The target is a DUF6916 domain-containing protein from Actinomycetota.

Target sequence: MTLDLATAAAADFTPHLETPFTASMPAGDDFRLTLVDVCRGAGGPTREQFTLTFAGGPNPPVRQRILRLDHESLGGLDLFLVPIGPGVDGRQRYEAVFA

Starting binder sequence: GYTVRIAAEKDIDDRLMVAAHIQNDDTGEVIAIQPRPLDAFAADMANVEDATVTVDEDTGRVTITIGDVTITIDADGTIRQVDADGKRYTRTPQ

Backbone model:
């Protein structure tokens, strides 16, 4: 089943915490990202608000952009990822915001 | 003011896909649009309060003004952004 990002919920992603996603783009090498956090927001009138945090990828980080992520269970997703700097473990962090 | 983050990339069918994260700096309210074709993105932005959207019928260029921030998205995916303080950003797709 293909996940519809317009209606996706945090619960669609929480089972996949700590699992790898392969990130790709037309020009550049693929890289691994791990889903490390799913943070629920307060919710809004039109949809559940939540933020996905991914860890990994190159140094320096890939600039904010749309990345194709492929996942064993979720299949292919196009997500807008924004680098937010390295975490305490030194790995780069990226956020995808659903709001 | 507004803080706007935006990206545009072509998909495998050569459609320009656009995504944005738009924060109202005064209220903290966020509007996030995950990737959609440019025409659908423009329609979504036309429904955003304080946003004005113009499409150039000759070039297909989409111009969006949100408060004092101006964003231009060309059909080839080039994005130009002018923030409220006049700082300019240009980004081409990879």
């Amino acid at each position: 089943m293909t996940l519809d990002l317009a209606t996706a919920a945090a619960a669609d992603f929480t089972p996949h915490l700590e699992t790898p996603f392969t990130a790709s783009m037309p020009a550049g090498d693929d890289f691994r990202l791990t889903l490390v956090d799913v943070c629920r927001g307060a919710g809004g009138p039109t949809r559940e608000q939540f933020t996905l945090t991914f860890a990994g990828g190159p140094n320096p980080p890939v600039r904010q952009r749309i990345l194709r992520l492929d996942h064993e269970s979720l299949g292919g997703l196009d997500l807008f990822l924004v680098p937010i700097g390295p975490g305490v473990d030194g790995r780069q962090r990226y956020e995808a915001v659903f709001a | 003011g507004y803080t706007v983050r935006i990206a545009a990339e072509k998909d495998i069918d050569d459609r320009l896909m656009v995504a944005a994260h738009i924060q109202n700096d005064d209220t903290g309210e966020v509007i996030a649009i995950q990737p959609r074709p440019l025409d659908a993105f423009a329609a979504d932005m036309a429904n955003v309060e304080d946003a004005t959207v113009t499409v150039d019928e000759d070039t297909g260029r989409v111009t969006i003004t949100i408060g004092d921030v101006t964003i231009t998205i060309d059909a080839d995916g080039t994005i130009r952004q002018v923030d409220a303080d006049g700082k300019r950003y240009t980004r081409t797709p990879q």

No measurements enter this account; every structure and every effect on binding is predicted.

## Variant 1: positions 5 and 21

The binder receives p.Arg5Thr and p.His21Tyr. Arg5, on its first strand, hydrogen-bonds to the target's Gln64 and lies against Phe80 and Val82; His21, on its second, rests on the target's Val97. The pair is predicted to be neutral for binding, so the starting design stays.

Thr5 keeps only the Phe80 contact, while Tyr21 covers Phe80, Val82 and Val97 and hydrogen-bonds to the target's backbone at Phe80 and Val97. The larger ring may make up for what the shorter threonine gives away.

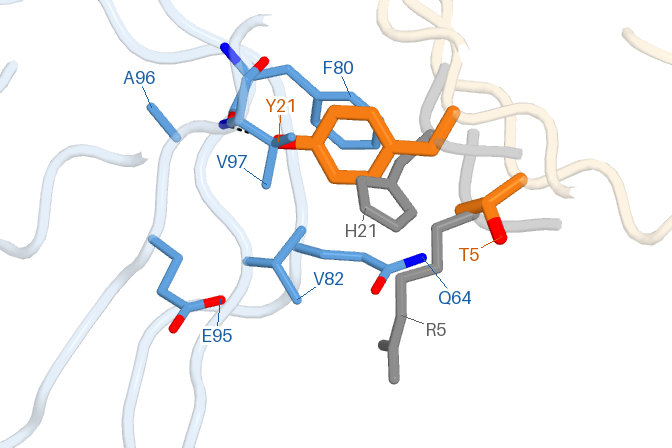
p.Arg5Thr and p.His21Tyr near Gln64, Phe80, Val82 and Val97, with old side chains gray, new ones orange and target residues blue. The close-ups each come from a single predicted structure, whose polar contacts are dashed; only those that persist from model to model count as bonds in the text.

## Variant 2: positions 5 and 32

Here p.Arg5Lys accompanies p.Ala32Arg. Arg5 spans the target's Gln64, Phe80 and Val82, and Ala32, on the binder's third strand, sits against the target's Val97 and Ala99. Following these changes, the target is expected to be bound far more weakly than by the starting design.

No reliable complex emerges. A long, charged arginine may not fit where a methyl group meets nonpolar residues, though the lysine could also contribute.

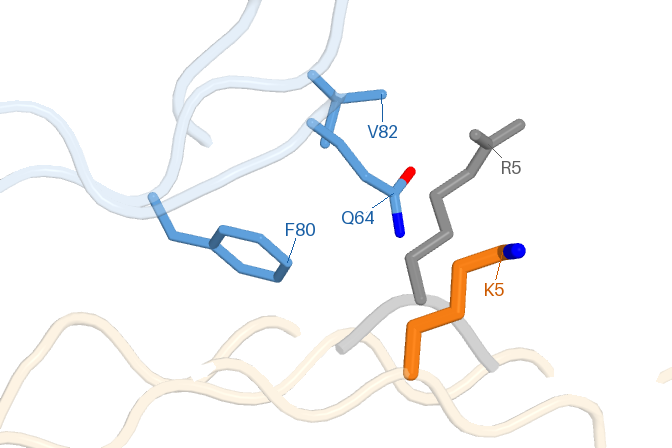
p.Arg5Lys beside the target's Gln64, Phe80 and Val82.

## Variant 3: positions 5 and 35

This variant combines p.Arg5Gln, at the contact with the target's Gln64, Phe80 and Val82, with p.Pro35Asn, at a loop residue that lies on the target's Ile66, Asp78 and Leu79. The changes render the modelled binder neither more nor less potent, and are set aside.

Gln5 retains all three neighbors without the hydrogen bond, and Asn35 only grazes Ile66 and Asp78. Neither that bond nor the proline seems indispensable here.

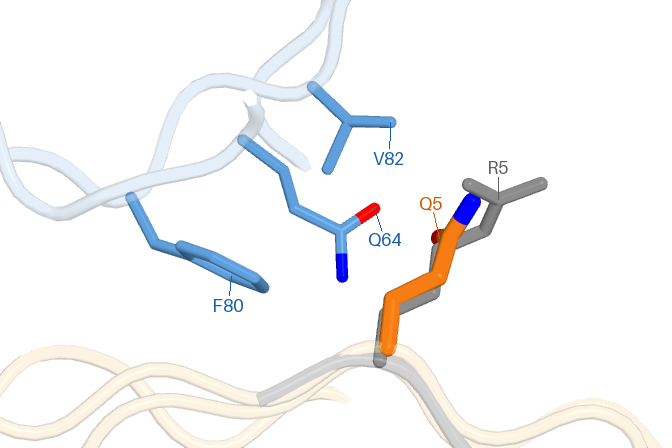
p.Arg5Gln with the target's Gln64, Phe80 and Val82.

## Variant 4: positions 7 and 9

Both p.Ala7Thr and p.Glu9Val fall on the binder's first strand. Ala7 nestles among the target's Arg65, Ile66 and Phe80, while Glu9 forms a salt bridge with Arg65 and touches Ile66. In silico the pair looks like a wash and is not kept.

Both new residues contact Ile66, and Thr7 also meets Phe80, but both lose Arg65. The binder's terminal Gln94 now touches Ile66 and hydrogen-bonds to its backbone, perhaps offsetting the missing salt bridge.

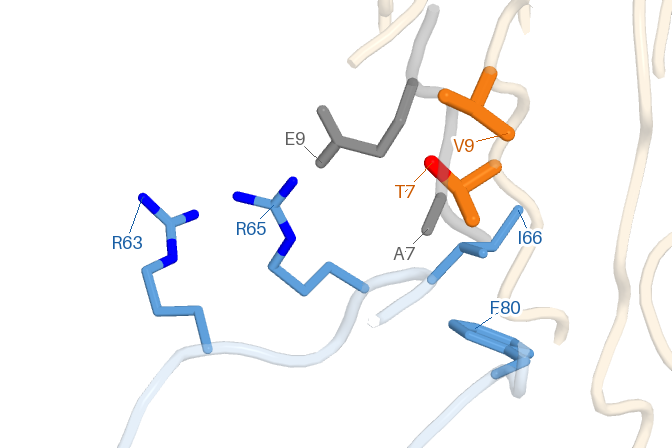
p.Ala7Thr and p.Glu9Val near the target's Arg65, Ile66 and Phe80.

## Variant 5: positions 6 and 94

The changes are p.Ile6Leu and p.Gln94Met. The binder's Ile6 only brushes the target's Gln64 and Phe80, and Gln94 is similarly loose against Met25, Arg63 and Arg65. Their computed effect on binding is neutral, and neither is retained.

Leu6 and Met94 remain marginal, and the binder's Arg5 slips off Phe80. Nonpolar side chains probably gain little where so little surface is buried.

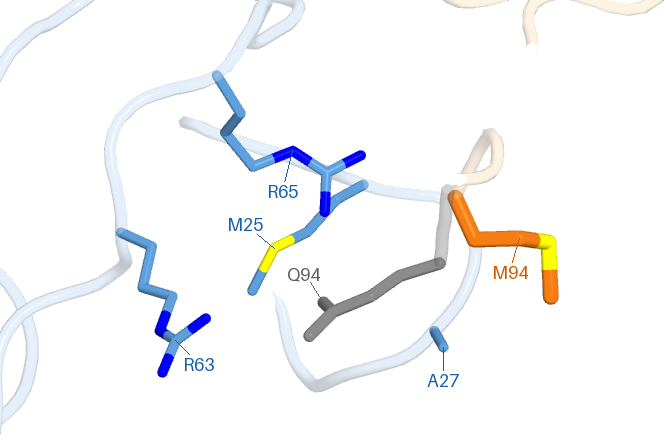
p.Gln94Met near the target's Met25, Arg63 and Arg65.

## Variant 6: positions 18 and 91

Next come p.Val18Thr and p.Arg91Asp. The binder's Val18 skims the target's Ile66, and Arg91 has no lasting contact. The target is predicted to be bound about as well as by the starting design, which stays.

Thr18, similar in shape to valine, skims Ile66 too. Asp91 approaches the target's Arg63, apparently too loosely for the opposite charges to matter.

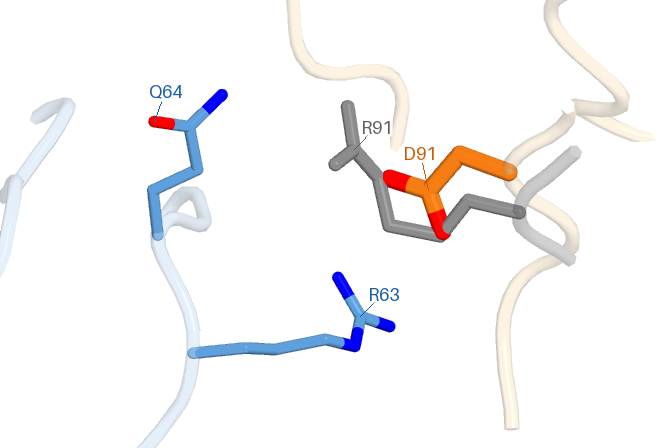
p.Arg91Asp near the target's Arg63 and Gln64.

## Variant 7: positions 87 and 88

With p.Lys87Arg and p.Arg88Glu, two residues change on the binder's eighth strand, neither in steady contact with the target. They leave predicted potency essentially unaltered and are dropped.

The replacements also stay clear of the target, which probably explains why a charge reversal passes unnoticed.

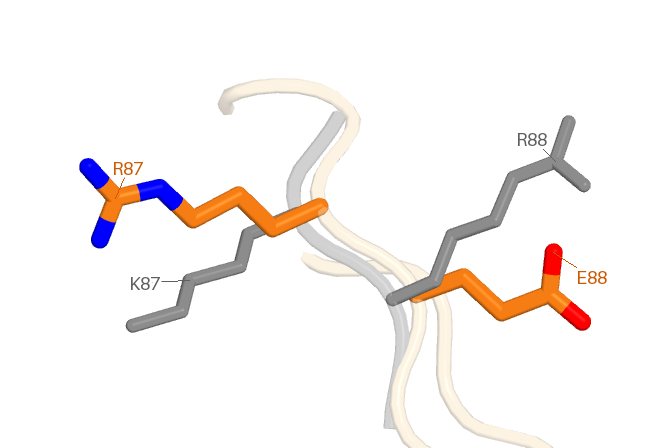
p.Lys87Arg and p.Arg88Glu, with the old binder laid onto the new pose and no target residue close enough to draw.

## Variant 8: position 73

The single change p.Ile73Val shortens a side chain on the binder's sixth strand that has no consistent target contact. Checked in silico, it looks like an upgrade, and it becomes the best design so far.

Val73 stays off the interface too. Elsewhere, the binder's Glu9 gains packing on the target's Arg65 and a hydrogen bond to the Ile66 backbone, and Ala32 forms a backbone-to-backbone hydrogen bond with Ala99. The binder's Gln34 loses its bond to the Phe80 backbone. The effect appears indirect, perhaps through the way the binder's fold settles.

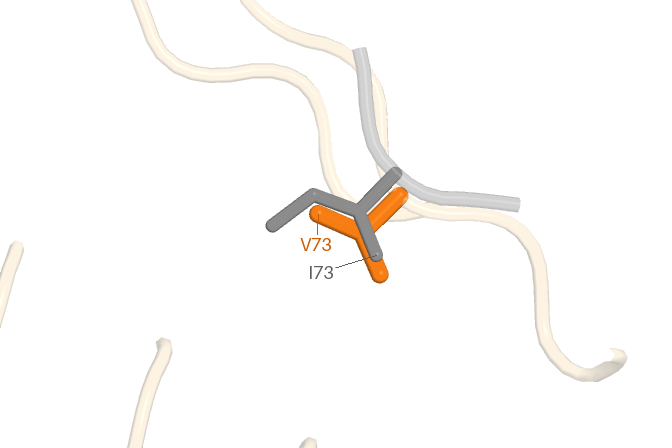
p.Ile73Val, with no target residue close enough to draw.

## Variant 9: positions 5 and 10

Now p.Arg5Trp is paired with p.Lys10Val. Arg5 reaches across the target's Gln64, Phe80 and Val82, whereas Lys10 just brushes Pro26. The combination is predicted to be strongly unfavorable for binding.

The binder has no dependable placement. A rigid indole may fit poorly where a flexible chain lay, but the valine's share cannot be separated.

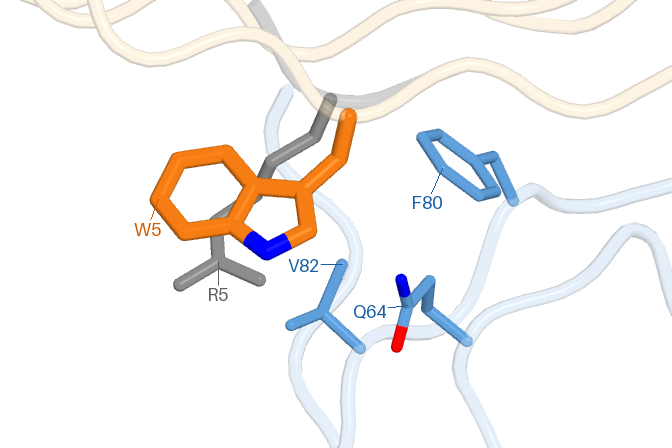
p.Arg5Trp with the target's Gln64, Phe80 and Val82.

## Variant 10: positions 17 and 21

The binder's second strand takes p.Met17Ile and p.His21Ile. Met17 hardly reaches the target's Ile66, and His21 now lies on Phe80 and Val97. The target is expected to be bound better than by the best design so far, and both changes are carried forward.

Ile17 settles against Ile66 and Asp78, while Ile21 keeps both of the histidine's partners. The binder's Ala7 gains contact with Ile66 and Gln34 recovers its bond to the Phe80 backbone, although Glu9 gives up its two recent gains. Isoleucine favors strands and plausibly suits this largely nonpolar surface, but neither change can be credited alone.

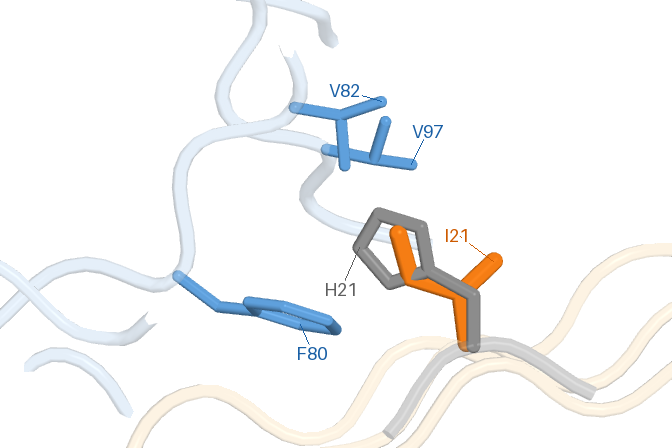
p.His21Ile against the target's Phe80, Val82 and Val97.

## Variant 11: positions 18 and 32

This variant carries p.Val18Tyr and p.Ala32Arg. Val18 is at the fringe of the target's Ile66; Ala32 contacts the target's Val97, Phe98 and Ala99 and pairs with the Ala99 backbone. The changes render the binder far less potent in the prediction.

No trustworthy pose is found. Arg32 has now twice accompanied this result, suggesting that it crowds the target's C-terminal end, although the bulky Tyr18 may also interfere.

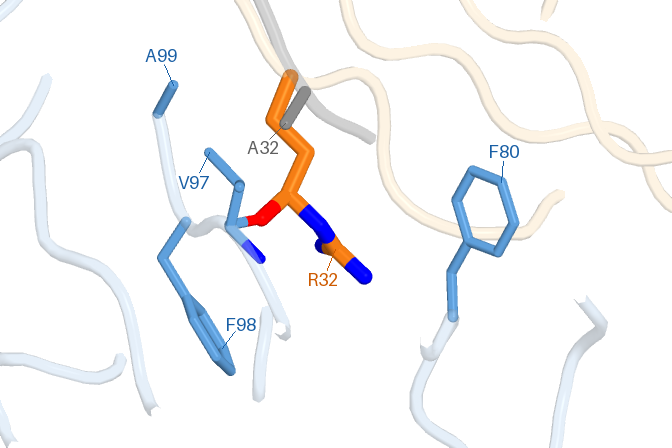
p.Ala32Arg beside the target's Val97, Phe98 and Ala99.

## Variant 12: positions 17 and 18

The adjacent changes p.Ile17His and p.Val18Glu replace binder residues that, respectively, rest on the target's Ile66 and Asp78 and graze Ile66. In silico they look like a large downgrade.

Both new side chains make only glancing contact with Ile66. Losing the isoleucine's nonpolar packing is a likely cost, and the charged glutamate may be less welcome than the threonine tolerated earlier.

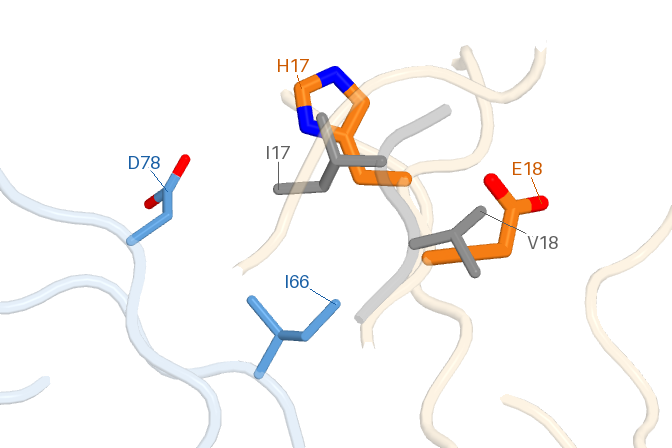
p.Ile17His and p.Val18Glu near the target's Ile66 and Asp78.

## Variant 13: positions 5 and 21

Two binder side chains are shortened by p.Arg5Asn and p.Ile21Val. Arg5 covers the target's Gln64, Phe80 and Val82, and Ile21 bridges Phe80 and Val97. The pair is computed to be highly unfavorable for binding.

Asn5 hydrogen-bonds to Gln64 and touches Phe80 but misses Val82, while Val21 loses Val97. Both valines are thus left uncovered by these positions. In the first variant, by contrast, Tyr21 reaches both, which may be why a short residue at position 5 is tolerated there.

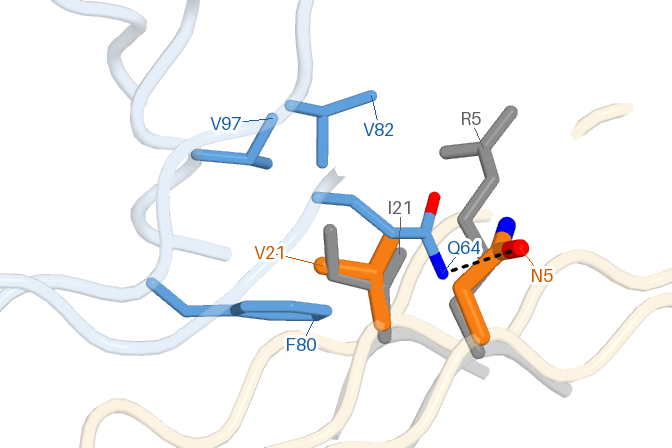
p.Arg5Asn and p.Ile21Val with the target's Gln64, Phe80, Val82 and Val97.

## Variant 14: positions 7 and 8

Rings enter the binder's first strand with p.Ala7Tyr and p.Ala8His. Ala7 is tucked against the target's Arg65, Ile66 and Phe80, and Ala8 scarcely meets Ile66. The target is predicted to be bound far more weakly than by the best design so far.

The complex cannot be modelled with confidence. Tyrosine probably overfills the space at position 7, though the histidine may add to the trouble.

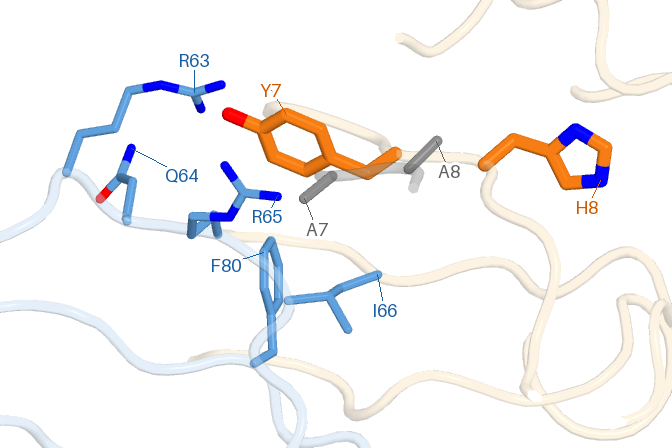
p.Ala7Tyr and p.Ala8His near the target's Arg65, Ile66 and Phe80.

## Variant 15: positions 5 and 34

Lysines arrive through p.Arg5Lys and p.Gln34Lys. Arg5 lies on the target's Gln64, Phe80 and Val82. Gln34, in a binder loop, touches the target's Leu5 and Phe98 and hydrogen-bonds to the backbone of Phe80 and Val97. The changes render the modelled binder less potent.

Lys5 keeps Phe80 and Val82, but Lys34 contacts only the target's Ala6. The binder's Ile6 and Glu9 gain hydrogen bonds, while Ala7 and Ile17 come off Ile66. An amide can both donate and accept hydrogen bonds, whereas lysine's amine only donates, so the lost anchor at position 34 is a plausible cause, though not an isolated one.

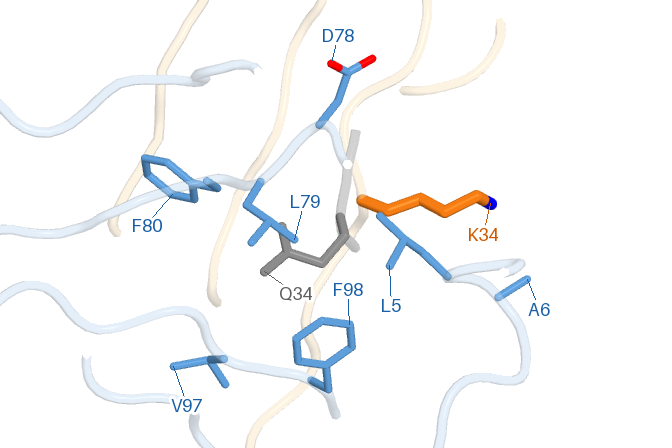
p.Gln34Lys among the target's Leu5, Ala6, Phe80, Val97 and Phe98.

## Variant 16: positions 31 and 89

The changes are p.Ile31Thr, at a binder residue that brushes the target's Ala99, and p.Tyr89Arg, at one with no stable contact. Checked in silico, they look like an upgrade, and both join the best design so far.

Thr31 remains peripheral and Arg89 stays off the target. The binder's Gln94 gains a hydrogen bond to Arg65, while Ala32 loses packing on Phe98 and Ala99, and Gln34 its bond to the Phe80 backbone. These contacts do not readily explain the gain.

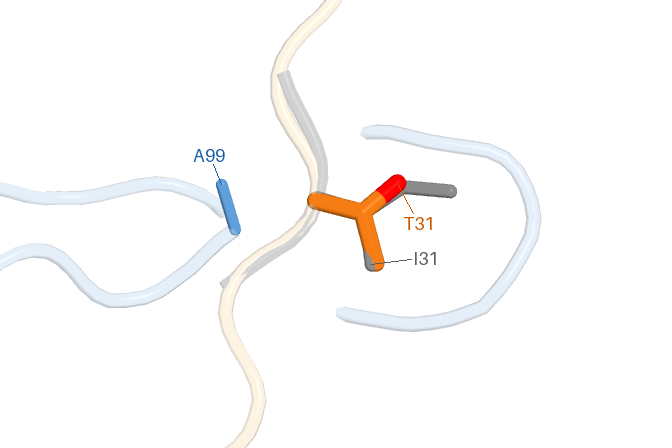
p.Ile31Thr beside the target's Ala99.

## Variant 17: position 7

On its own, p.Ala7Val enlarges the binder side chain that meets the target's Arg65, Ile66 and Phe80. It is predicted to be unfavorable for binding.

Val7 keeps the same neighbors, but the binder's Gln94 loses its hydrogen bond to Arg65. The extra bulk may disturb a close fit. Similarly sized threonine is tolerated in an earlier design, alongside p.Glu9Val, so size alone may not decide the matter.

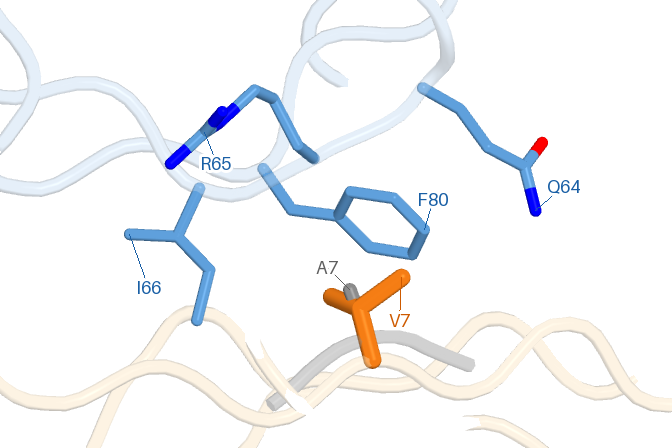
p.Ala7Val among the target's Arg65, Ile66 and Phe80.

## Variant 18: position 9

The change p.Glu9Tyr replaces the binder residue that forms a salt bridge with the target's Arg65 and lies against Arg65 and Ile66. The target is expected to be bound less well than by the best design so far.

Tyr9 keeps Ile66 and hydrogen-bonds to the target's Asp78, but the salt bridge goes. The binder's Ile17 loses Ile66 and Asp78, and Gln94 moves its hydrogen bond from Arg65 to the Ile66 backbone. Since the earlier Val9 variant lacks the salt bridge without penalty, displacement of Ile17 by the ring may matter as much as the lost charge.

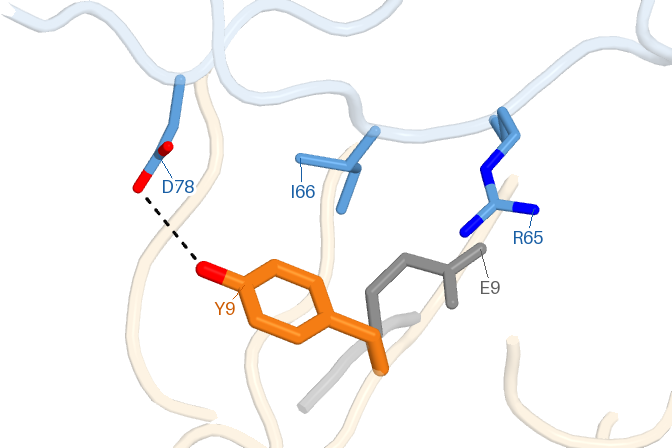
p.Glu9Tyr with the target's Arg65, Ile66 and Asp78.

## The resulting design

The best design overall is variant 16, carrying p.Met17Ile, p.His21Ile, p.Ile31Thr, p.Ile73Val and p.Tyr89Arg. It is predicted to bind far better than the starting design, with a confidently modelled interface.

Final binder sequence: GYTVRIAAEKDIDDRLIVAAIIQNDDTGEVTAIQPRPLDAFAADMANVEDATVTVDEDTGRVTITIGDVTITVDADGTIRQVDADGKRRTRTPQ

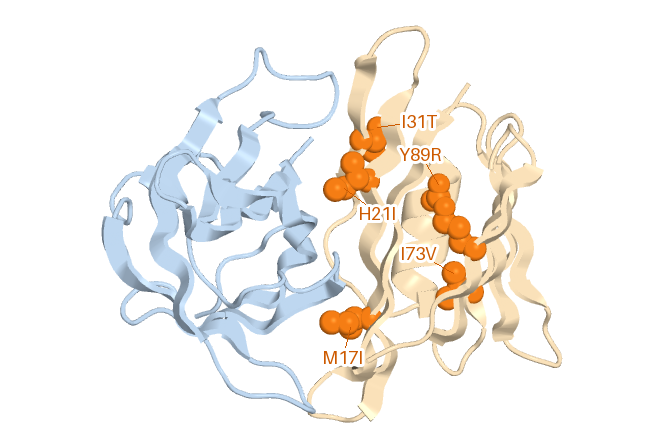
The whole final complex, with the target pale blue, the binder pale orange and the side chains that differ from the start as orange spheres.

The predictions favor a binder that covers the target's nonpolar Ile66, Phe80, Val82 and Val97 with closely fitted side chains. Binder positions 17 and 21 do well as a pair of isoleucines, the first on Ile66 and Asp78, the second on Phe80 and Val97. Alanines at 7 and 19 lie against Ile66 and Phe80, and Ala32 lets the binder's backbone pair with Ala99. Position 5 suits arginine or glutamine, both able to span Gln64, Phe80 and Val82, while Pro35 contacts the target but appears replaceable.

Polar groups complete the predicted interface: the binder's Gln34 bonds to the Val97 backbone, and its Glu9 and Gln94 engage Arg65. Changes away from the interface, such as valine at 73, can also help.

The predictions argue most directly against valine at binder position 7 and tyrosine at 9. On evidence from paired changes, they also discourage arginine at 32, tryptophan at 5, rings at 7 and 8, lysine at 34, histidine at 17 with glutamate at 18, and shortening positions 5 and 21 together.